Student: How can an antibody grip a surface where acidic side chains, amides and bare backbone lie among hydrophobic patches? Polar groups give up water on binding and need partners in return. The target is the UPF0349 protein SAUSA300_0842 from Staphylococcus aureus.

Its sequence is: MNPIVEFCLSNMAKGGDYVFNQLENDPDVDVLEYGCLTHCGICSAGLYALVNGDIVEGDSPEELLQNIYAHIKETWIF

The starting antibody Fv is: VH: QITLKESGPTLVKPTQTLTLTCTVSGFSLTDYGVNWIRQPPGKALEWLGVIARDGSVLYNAAFMSRLTITKDNSKNQVVLTMNNMDPVDTATYYCARSLSFKSFRDFAYWGQGTLVTVSS VL: DIQMTQSPSSLSASVGDRVTITCKASQDINTNLAWYQQKPGKAPKLLIYDASTRDTGVPDRFSGSGYGTDFTFTISSLQPEDIATYFCQQTYSYPLTFGQGTKLEIK

Folding the sequences together gives this model.
Amino acid sequence: MNPIVEFCLSNMAKGGDYVFNQLENDPDVDVLEYGCLTHCGICSAGLYALVNGDIVEGDSPEELLQNIYAHIKETWIF
Amino acid sequence: QITLKESGPTLVKPTQTLTLTCTVSGFSLTDYGVNWIRQPPGKALEWLGVIARDGSVLYNAAFMSRLTITKDNSKNQVVLTMNNMDPVDTATYYCARSLSFKSFRDFAYWGQGTLVTVSS
Amino acid sequence: DIQMTQSPSSLSASVGDRVTITCKASQDINTNLAWYQQKPGKAPKLLIYDASTRDTGVPDRFSGSGYGTDFTFTISSLQPEDIATYFCQQTYSYPLTFGQGTKLEIK
Repeated sequence: MNPIVEFCLSNMAKGGDYVFNQLENDPDVDVLEYGCLTHCGICSAGLYALVNGDIVEGDSPEELLQNIYAHIKETWIF
Repeated sequence: QITLKESGPTLVKPTQTLTLTCTVSGFSLTDYGVNWIRQPPGKALEWLGVIARDGSVLYNAAFMSRLTITKDNSKNQVVLTMNNMDPVDTATYYCARSLSFKSFRDFAYWGQGTLVTVSS
Repeated sequence: DIQMTQSPSSLSASVGDRVTITCKASQDINTNLAWYQQKPGKAPKLLIYDASTRDTGVPDRFSGSGYGTDFTFTISSLQPEDIATYFCQQTYSYPLTFGQGTKLEIK
């Protein structure tokens, strides 16, 4: 069962689109678009995604992608 | 069968507010986002915005000062409101649903569209 | 915003011909591109997504290819019912943007 990575719509324009599209190409990861993952509070705070419900942040799209994969490696048992 | 249908006025005067309703069937608004897209006569399609399954919205910055998208999940309705209409806003307006629930970006299901004319 | 530029703007071909339409993005969009068919007075119909994947029920004569900035849509053997305008759309980033279309006519 694949890890699930969820993206906030408002973060897409802040660079989340890059990360979303890179993960969409990975058959071992499921990605979803959401509007506001915690009802708008976190969506305004910066660049992030939810990885199996856990908040993962990055200072750049590339760093967010790295942090997502690091989180999966540390927490996901296939 | 998945359907979307736009309804509302077809003639609007300059400065007036346009309100269009997209009525959906065959899927739940709690599972899929709905997009609004318009096509001025003889011109390219323009994406206006999307309302996500959780009710959050994202607007095209070019329109966001005048644009509101809302929905009522129980009525299967998504509503577009656009203030201060101008003759350049004359277009066919469509609502559309994405191919899958995972992304709102590939428009597999479209309403038939409604032509809105803005003139005196 | 990502600009999508299609060529040609119009095209005339005979039944059985191979037809090729191109779409260029103003920046790298990887494979995040869709192709639509639009017949007069109708809404667009999704044919191809993710640059090369046909939607369900789309005939095999329709195909897409490309990555990065340069994309190609091909009809391998033109049929009379293929008279339409064809649009590309980038699915990479918001705002979502469309090419201006290619009007295809039968000679």

Tutor: Nothing here is measured in a lab; structures and outcomes alike are computed. Numbering runs sequentially along each chain, not by an antibody scheme. Binder residues are marked heavy or light, and all others are the target's.

Student: Light Y92, in CDR-L3, rests against target N21 and hydrogen-bonds to it through its own backbone. Should I expect light Y92F to boost binding?

Tutor: No, expect no change. Phenylalanine keeps both interactions, which suggests the hydroxyl is dispensable. The working design keeps tyrosine.

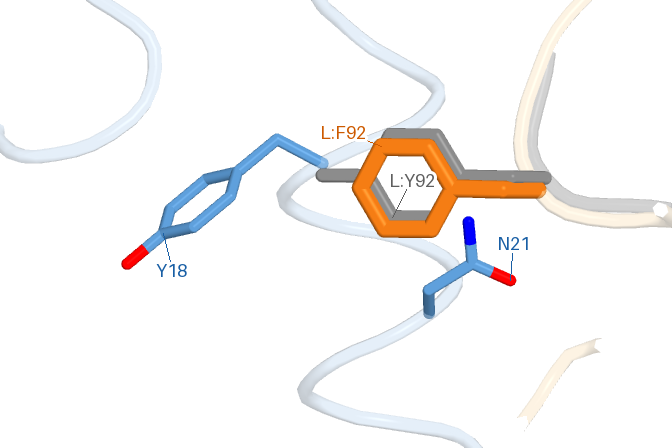
Light Y92F is shown with the old side chain in gray, the new one in orange, and target Y18 and N21 in blue. Each close-up shows one of several predicted models, with close polar atoms joined by dashes; the text counts only contacts that most of the models share.

Student: Heavy S56, in CDR-H2, touches target G35 and hydrogen-bonds to the C36 backbone. Would swapping to the heavy S56G mutant improve our hit?

Tutor: Yes, an improvement is predicted, and the edit is kept. Glycine only grazes L9, G35 and C36, but nearby heavy D54 gains contact with Y34 and a hydrogen bond to the G35 backbone. Glycine's small size and flexibility may let the two loops fit together better.

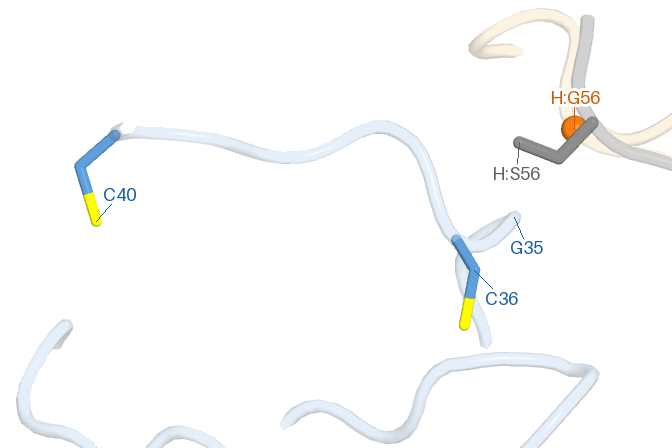
Heavy S56G is shown with target G35, C36 and C40.

Student: Heavy S103, in CDR-H3, hydrogen-bonds to target E33, while light N32, in CDR-L1, hardly reaches N21 and E24. Could heavy S103T with light N32K cost the binder some grip?

Tutor: No, the predicted grip tightens, and both edits carry forward. Threonine lies against F20. Lysine rests on N21, forms a salt bridge with E24 and hydrogen-bonds to N25. Its reach and charge seem suited to this polar helix face, though this mutant alone cannot divide the credit.

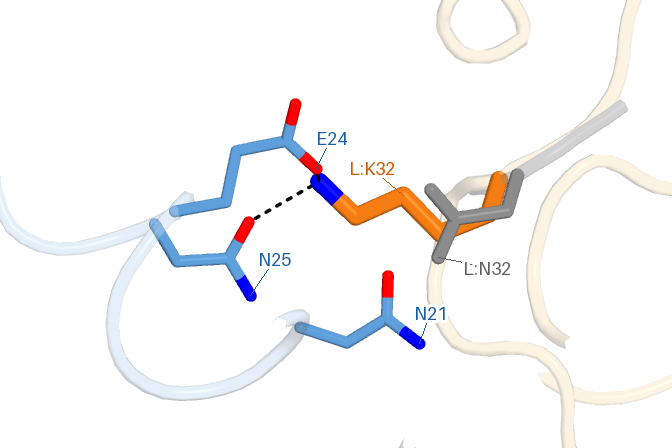
Light N32K is shown with target N21, E24 and N25.

Student: Heavy F104, in CDR-H3, sits against target L9 and E33, and its backbone hydrogen-bonds to E33. Does the heavy F104V mutant bind less or more avidly than the working design?

Tutor: Less avidly, by prediction, so phenylalanine stays. Valine touches F20 and E33 but loses L9 and the hydrogen bond. Contacts appear elsewhere, yet heavy R53 and heavy K102 lose their bonds to the E33 backbone. The large ring probably helps position the heavy loops along the target strand.

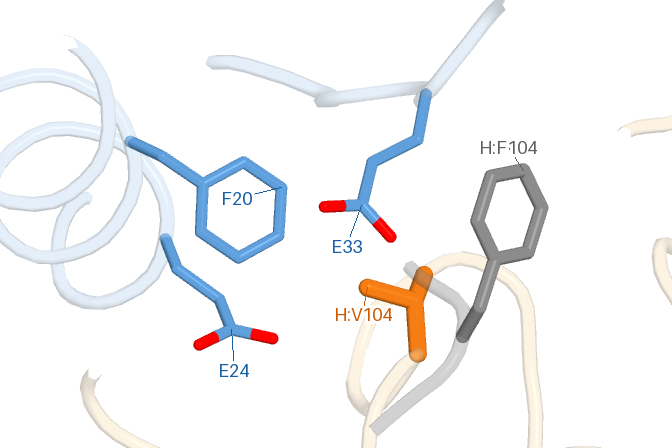
Heavy F104V is shown with target F20, E24 and E33, with the old binder laid onto the new pose.

Student: Light K32 now engages target N21, E24 and N25. What is the impact of light K32N on binding strength?

Tutor: Predicted binding strength decreases. Asparagine only brushes N21 and E24, without the salt bridge or the bond to N25. Since heavy T103 is still present, this isolates a contribution from the lysine, which stays.

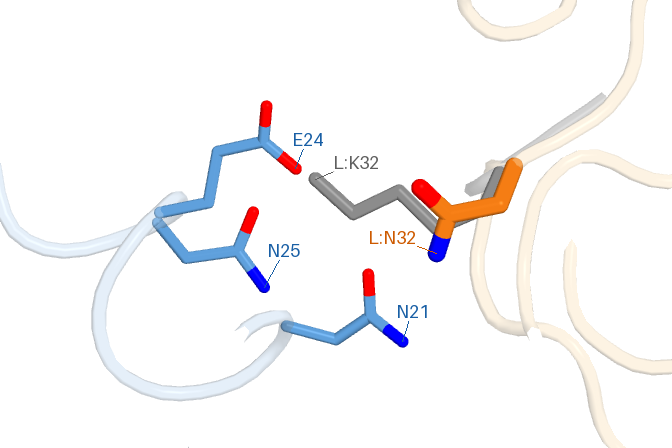
Light K32N is shown with target N21, E24 and N25.

Student: Heavy D106, in CDR-H3, has no lasting contact with the target. Should I expect a boost from heavy D106K together with light K32N, which replaces the lysine at N21, E24 and N25?

Tutor: No, expect a decline, and neither edit is kept. Heavy K106 forms a salt bridge with E24, but light N32 hardly reaches the helix. Apparently, pairing E24 from another loop does not replace a lysine that also meets N21 and N25.

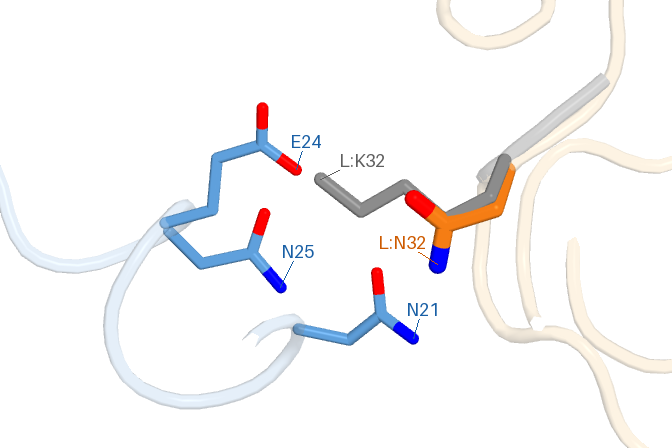
Light K32N, one edit of this pair, is shown with target N21, E24 and N25.

Student: Heavy R53, in CDR-H2, hydrogen-bonds to the backbone of target E33. Would swapping the working design for the heavy R53Y mutant improve our hit?

Tutor: Yes, a slight improvement is predicted, and tyrosine is adopted. It keeps that bond and adds contact with Y34. An aromatic ring may lie against the target's tyrosine a little better than a flexible, charged chain does.

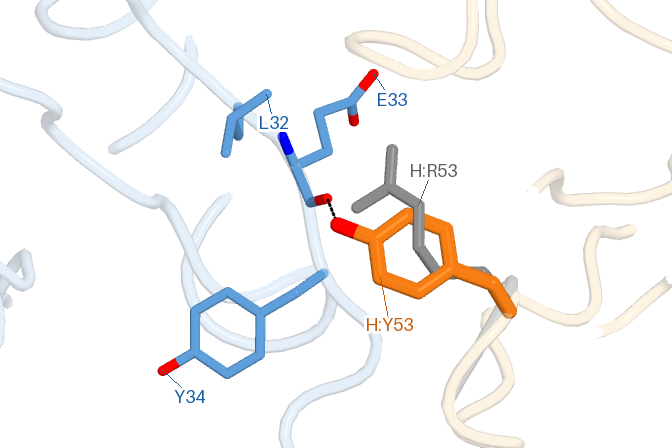
Heavy R53Y is shown with target L32, E33 and Y34.

Student: Neither heavy D106 nor light L96, in CDR-L3, touches the target consistently. Could heavy D106K with light L96F cost some grip?

Tutor: No, the modelled grip tightens, and both join the working design. Heavy K106 forms a salt bridge with E24, this time with light K32 in place, although heavy T103 leaves F20. Replacing an acid with a base near a glutamate is a plausible explanation. Light F96 makes no lasting target contact, but it could act indirectly, so neither edit can take sole credit.

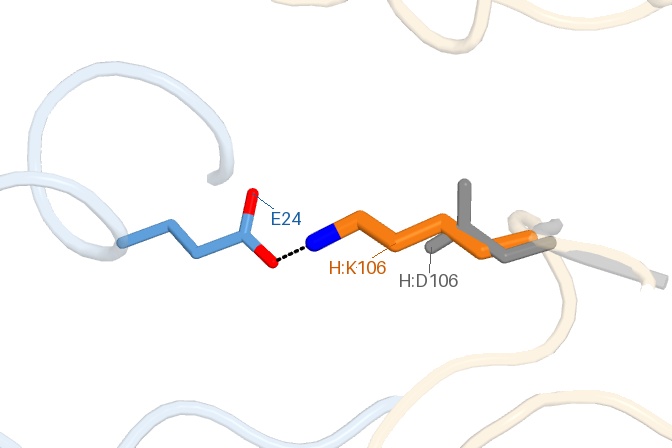
Heavy D106K is shown with target E24.

Student: Heavy D54 now hydrogen-bonds to the backbone of target G35 and L37, and lies against both and T38. Light Y92 still rests on N21. Does the mutant with heavy D54S and light Y92T bind less or more avidly?

Tutor: Far less avidly, the prediction says, so both are dropped. Serine retains only the G35 bond. Threonine keeps the backbone bond to N21 but trades the ring's packing for a hydrogen bond, and light N30 loses its bond to N25. The smaller side chains probably cover too little of the target, though either edit could account for most of the loss.

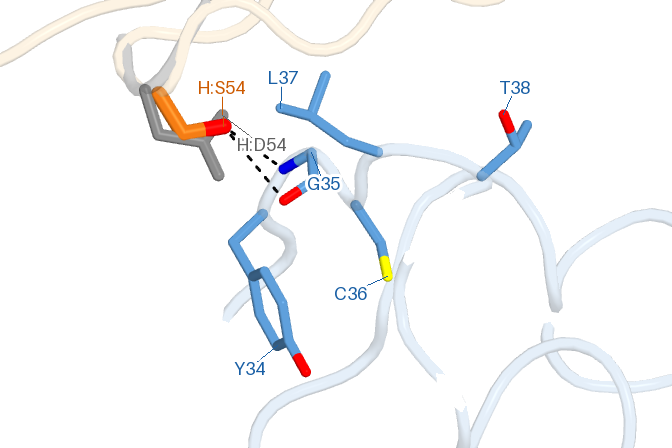
Heavy D54S is shown with target Y34, G35, C36, L37 and T38.

Student: Light Y94, in CDR-L3, touches target L9, M12 and E33, hydrogen-bonding to E33 and, through its backbone, to D17. Identify the impact of light Y94H.

Tutor: Computed binding strength is essentially unaffected, and tyrosine stays. Histidine keeps M12 and the backbone bond, gives up L9 and E33, and adds a side-chain bond to D17. That gain may offset the losses.

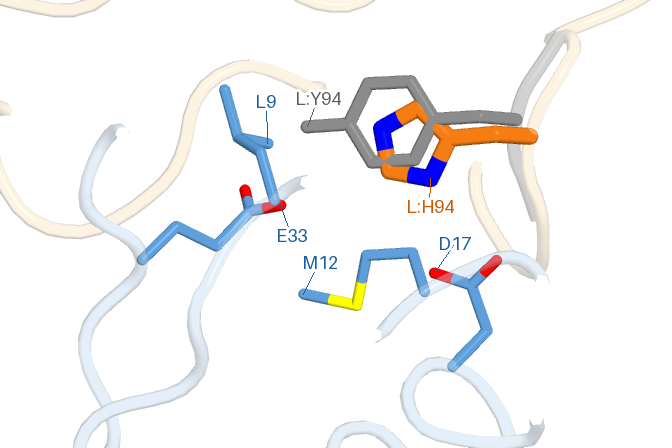
Light Y94H is shown with target L9, M12, D17 and E33.

Student: Heavy V57, in CDR-H2, only skims target L9. Should I expect heavy V57F to boost binding?

Tutor: No, expect no change, so valine remains. Even the larger ring merely grazes L9 and G35, suggesting that this position lies at the rim. Heavy D54 loses its bond to L37 at no evident cost.

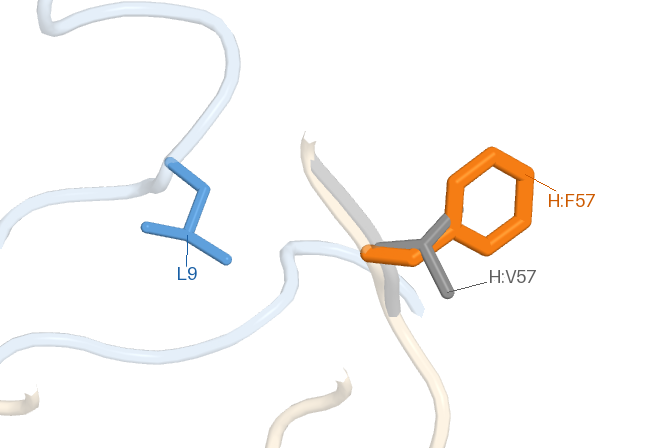
Heavy V57F is shown with target L9.

Student: Light K32 still meets N21, E24 and N25, and heavy K106 now shares E24. Would swapping to the light K32N mutant improve our hit in this setting?

Tutor: No, a setback is predicted, and lysine stays. Asparagine again scarcely reaches N21 and E24, while light N30 loses its bond to N25 and heavy R105 no longer lies against E33. The two lysines do not appear interchangeable.

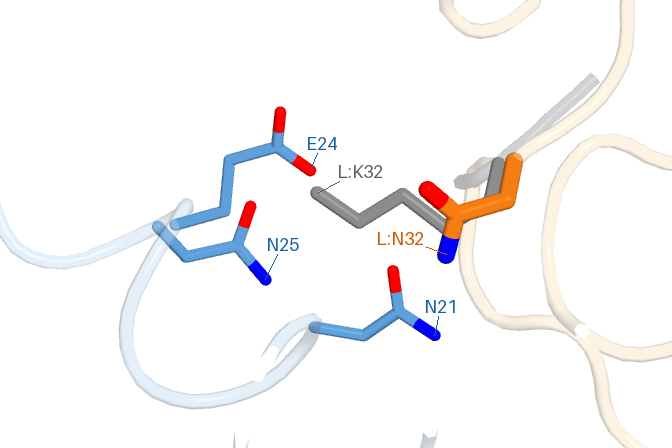
Light K32N is shown beside target N21, E24 and N25.

Student: Could heavy V57A, which shortens the valine skimming L9, cost some grip?

Tutor: No, the expected grip stays as before, and the edit is not adopted. Alanine just brushes G35. Heavy D54 loses its L37 bond and T38 contact, and heavy T103 trades its E33 bond for contact with F20. With larger and smaller residues both tolerated, heavy position 57 probably contributes little.

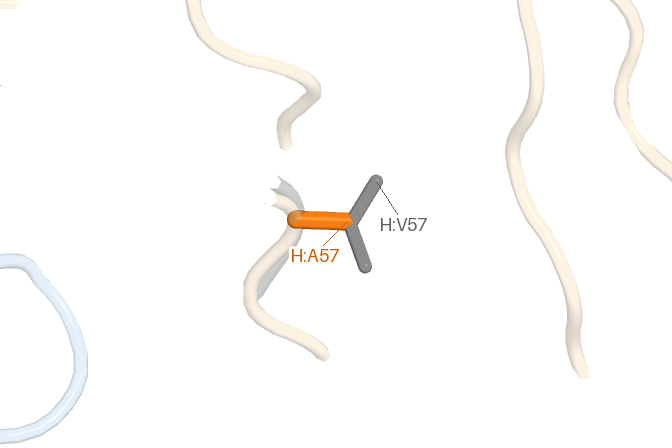
Heavy V57A is shown, with no target residue close enough to be drawn.

Student: Heavy A52, also in CDR-H2, faintly touches target L9, Y34 and G35, and heavy V57 skims L9. Does the mutant with heavy A52V and heavy V57S bind less or more avidly?

Tutor: About equally avidly, as modelled, so neither is kept. The new valine settles against L9, which serine only grazes. Meanwhile heavy F104 loses contact with Y34, and heavy D54 loses its L37 bond and T38 contact. The gain and losses may cancel.

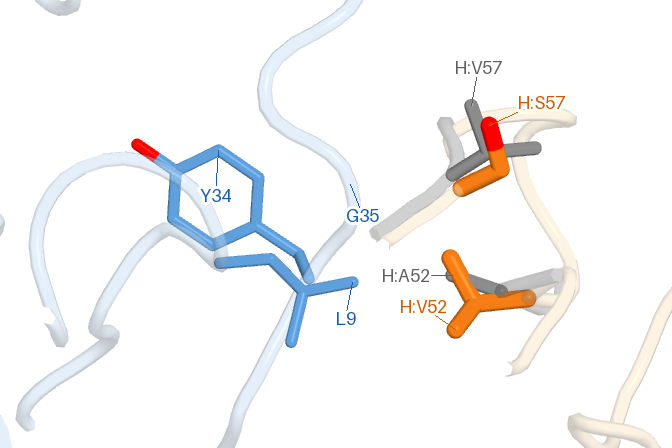
Heavy A52V and heavy V57S are shown with target L9, Y34 and G35.

Student: Light K32 rests on N21, pairs with E24 and bonds to N25. What is the impact of light K32R?

Tutor: Predicted binding strength is about the same, and lysine remains. Arginine keeps the E24 salt bridge and hydrogen-bonds to N21 and N25, so length and positive charge seem to be what asparagine lacks. Heavy K106 loses its own bridge here, which cautions against treating that contact as essential.

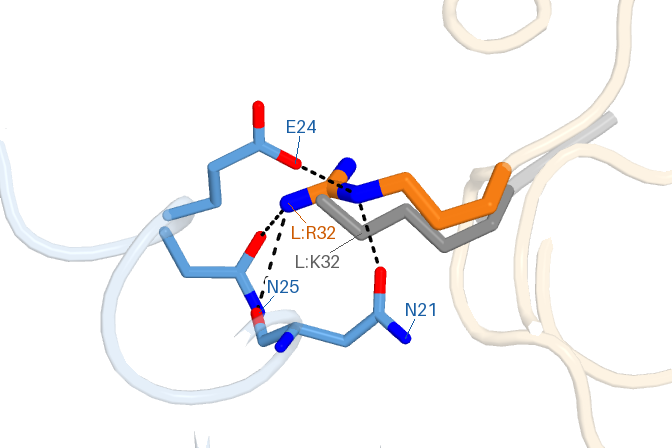
Light K32R is shown with target N21, E24 and N25.

Student: Which design is best overall?

Tutor: The one carrying heavy R53Y, S56G, S103T and D106K, with light N32K and L96F. It is predicted to bind far better than the start, though confidence in its modelled interface is only moderate.

Its sequence is: VH: QITLKESGPTLVKPTQTLTLTCTVSGFSLTDYGVNWIRQPPGKALEWLGVIAYDGGVLYNAAFMSRLTITKDNSKNQVVLTMNNMDPVDTATYYCARSLSFKTFRKFAYWGQGTLVTVSS VL: DIQMTQSPSSLSASVGDRVTITCKASQDINTKLAWYQQKPGKAPKLLIYDASTRDTGVPDRFSGSGYGTDFTFTISSLQPEDIATYFCQQTYSYPFTFGQGTKLEIK

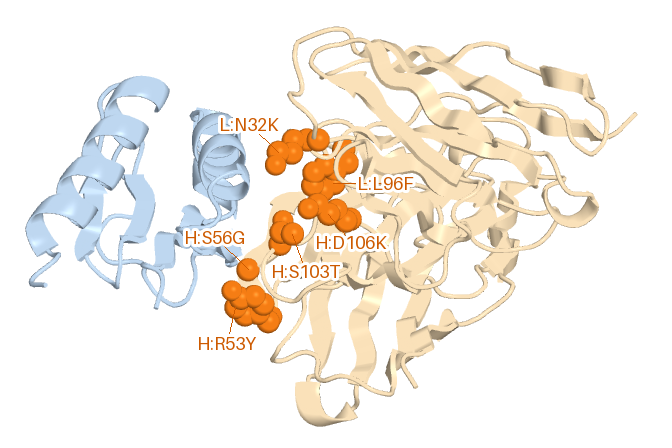
The whole final complex is shown with the target in pale blue, the binder in pale orange, and side chains that differ from the start as orange spheres.

Student: So what does this target want from a binder?

Tutor: Along the helix, the predictions favor a long, positive side chain at light 32, lysine or arginine, reaching N21, E24 and N25. Heavy R105, never edited, pairs with D17 and E33. Lysine at heavy 106 fits the same acidic theme, though it is favored only alongside light L96F and with light K32 present.

Around L9 and the strand through Y34, they favor aromatic rings: phenylalanine at heavy 104 and, slightly, tyrosine at heavy 53, with heavy K102 bonding backbone to backbone with E33. At the loop from G35 to T38, they favor glycine at heavy 56, with heavy D54 bonding to the target backbone.

Heavy 57 tolerates varied side chains, light 92 accepts phenylalanine, and light 94 accepts histidine. The predictions argue against asparagine at light 32, valine at heavy 104 and, most strongly, shrinking heavy D54 and light Y92 together.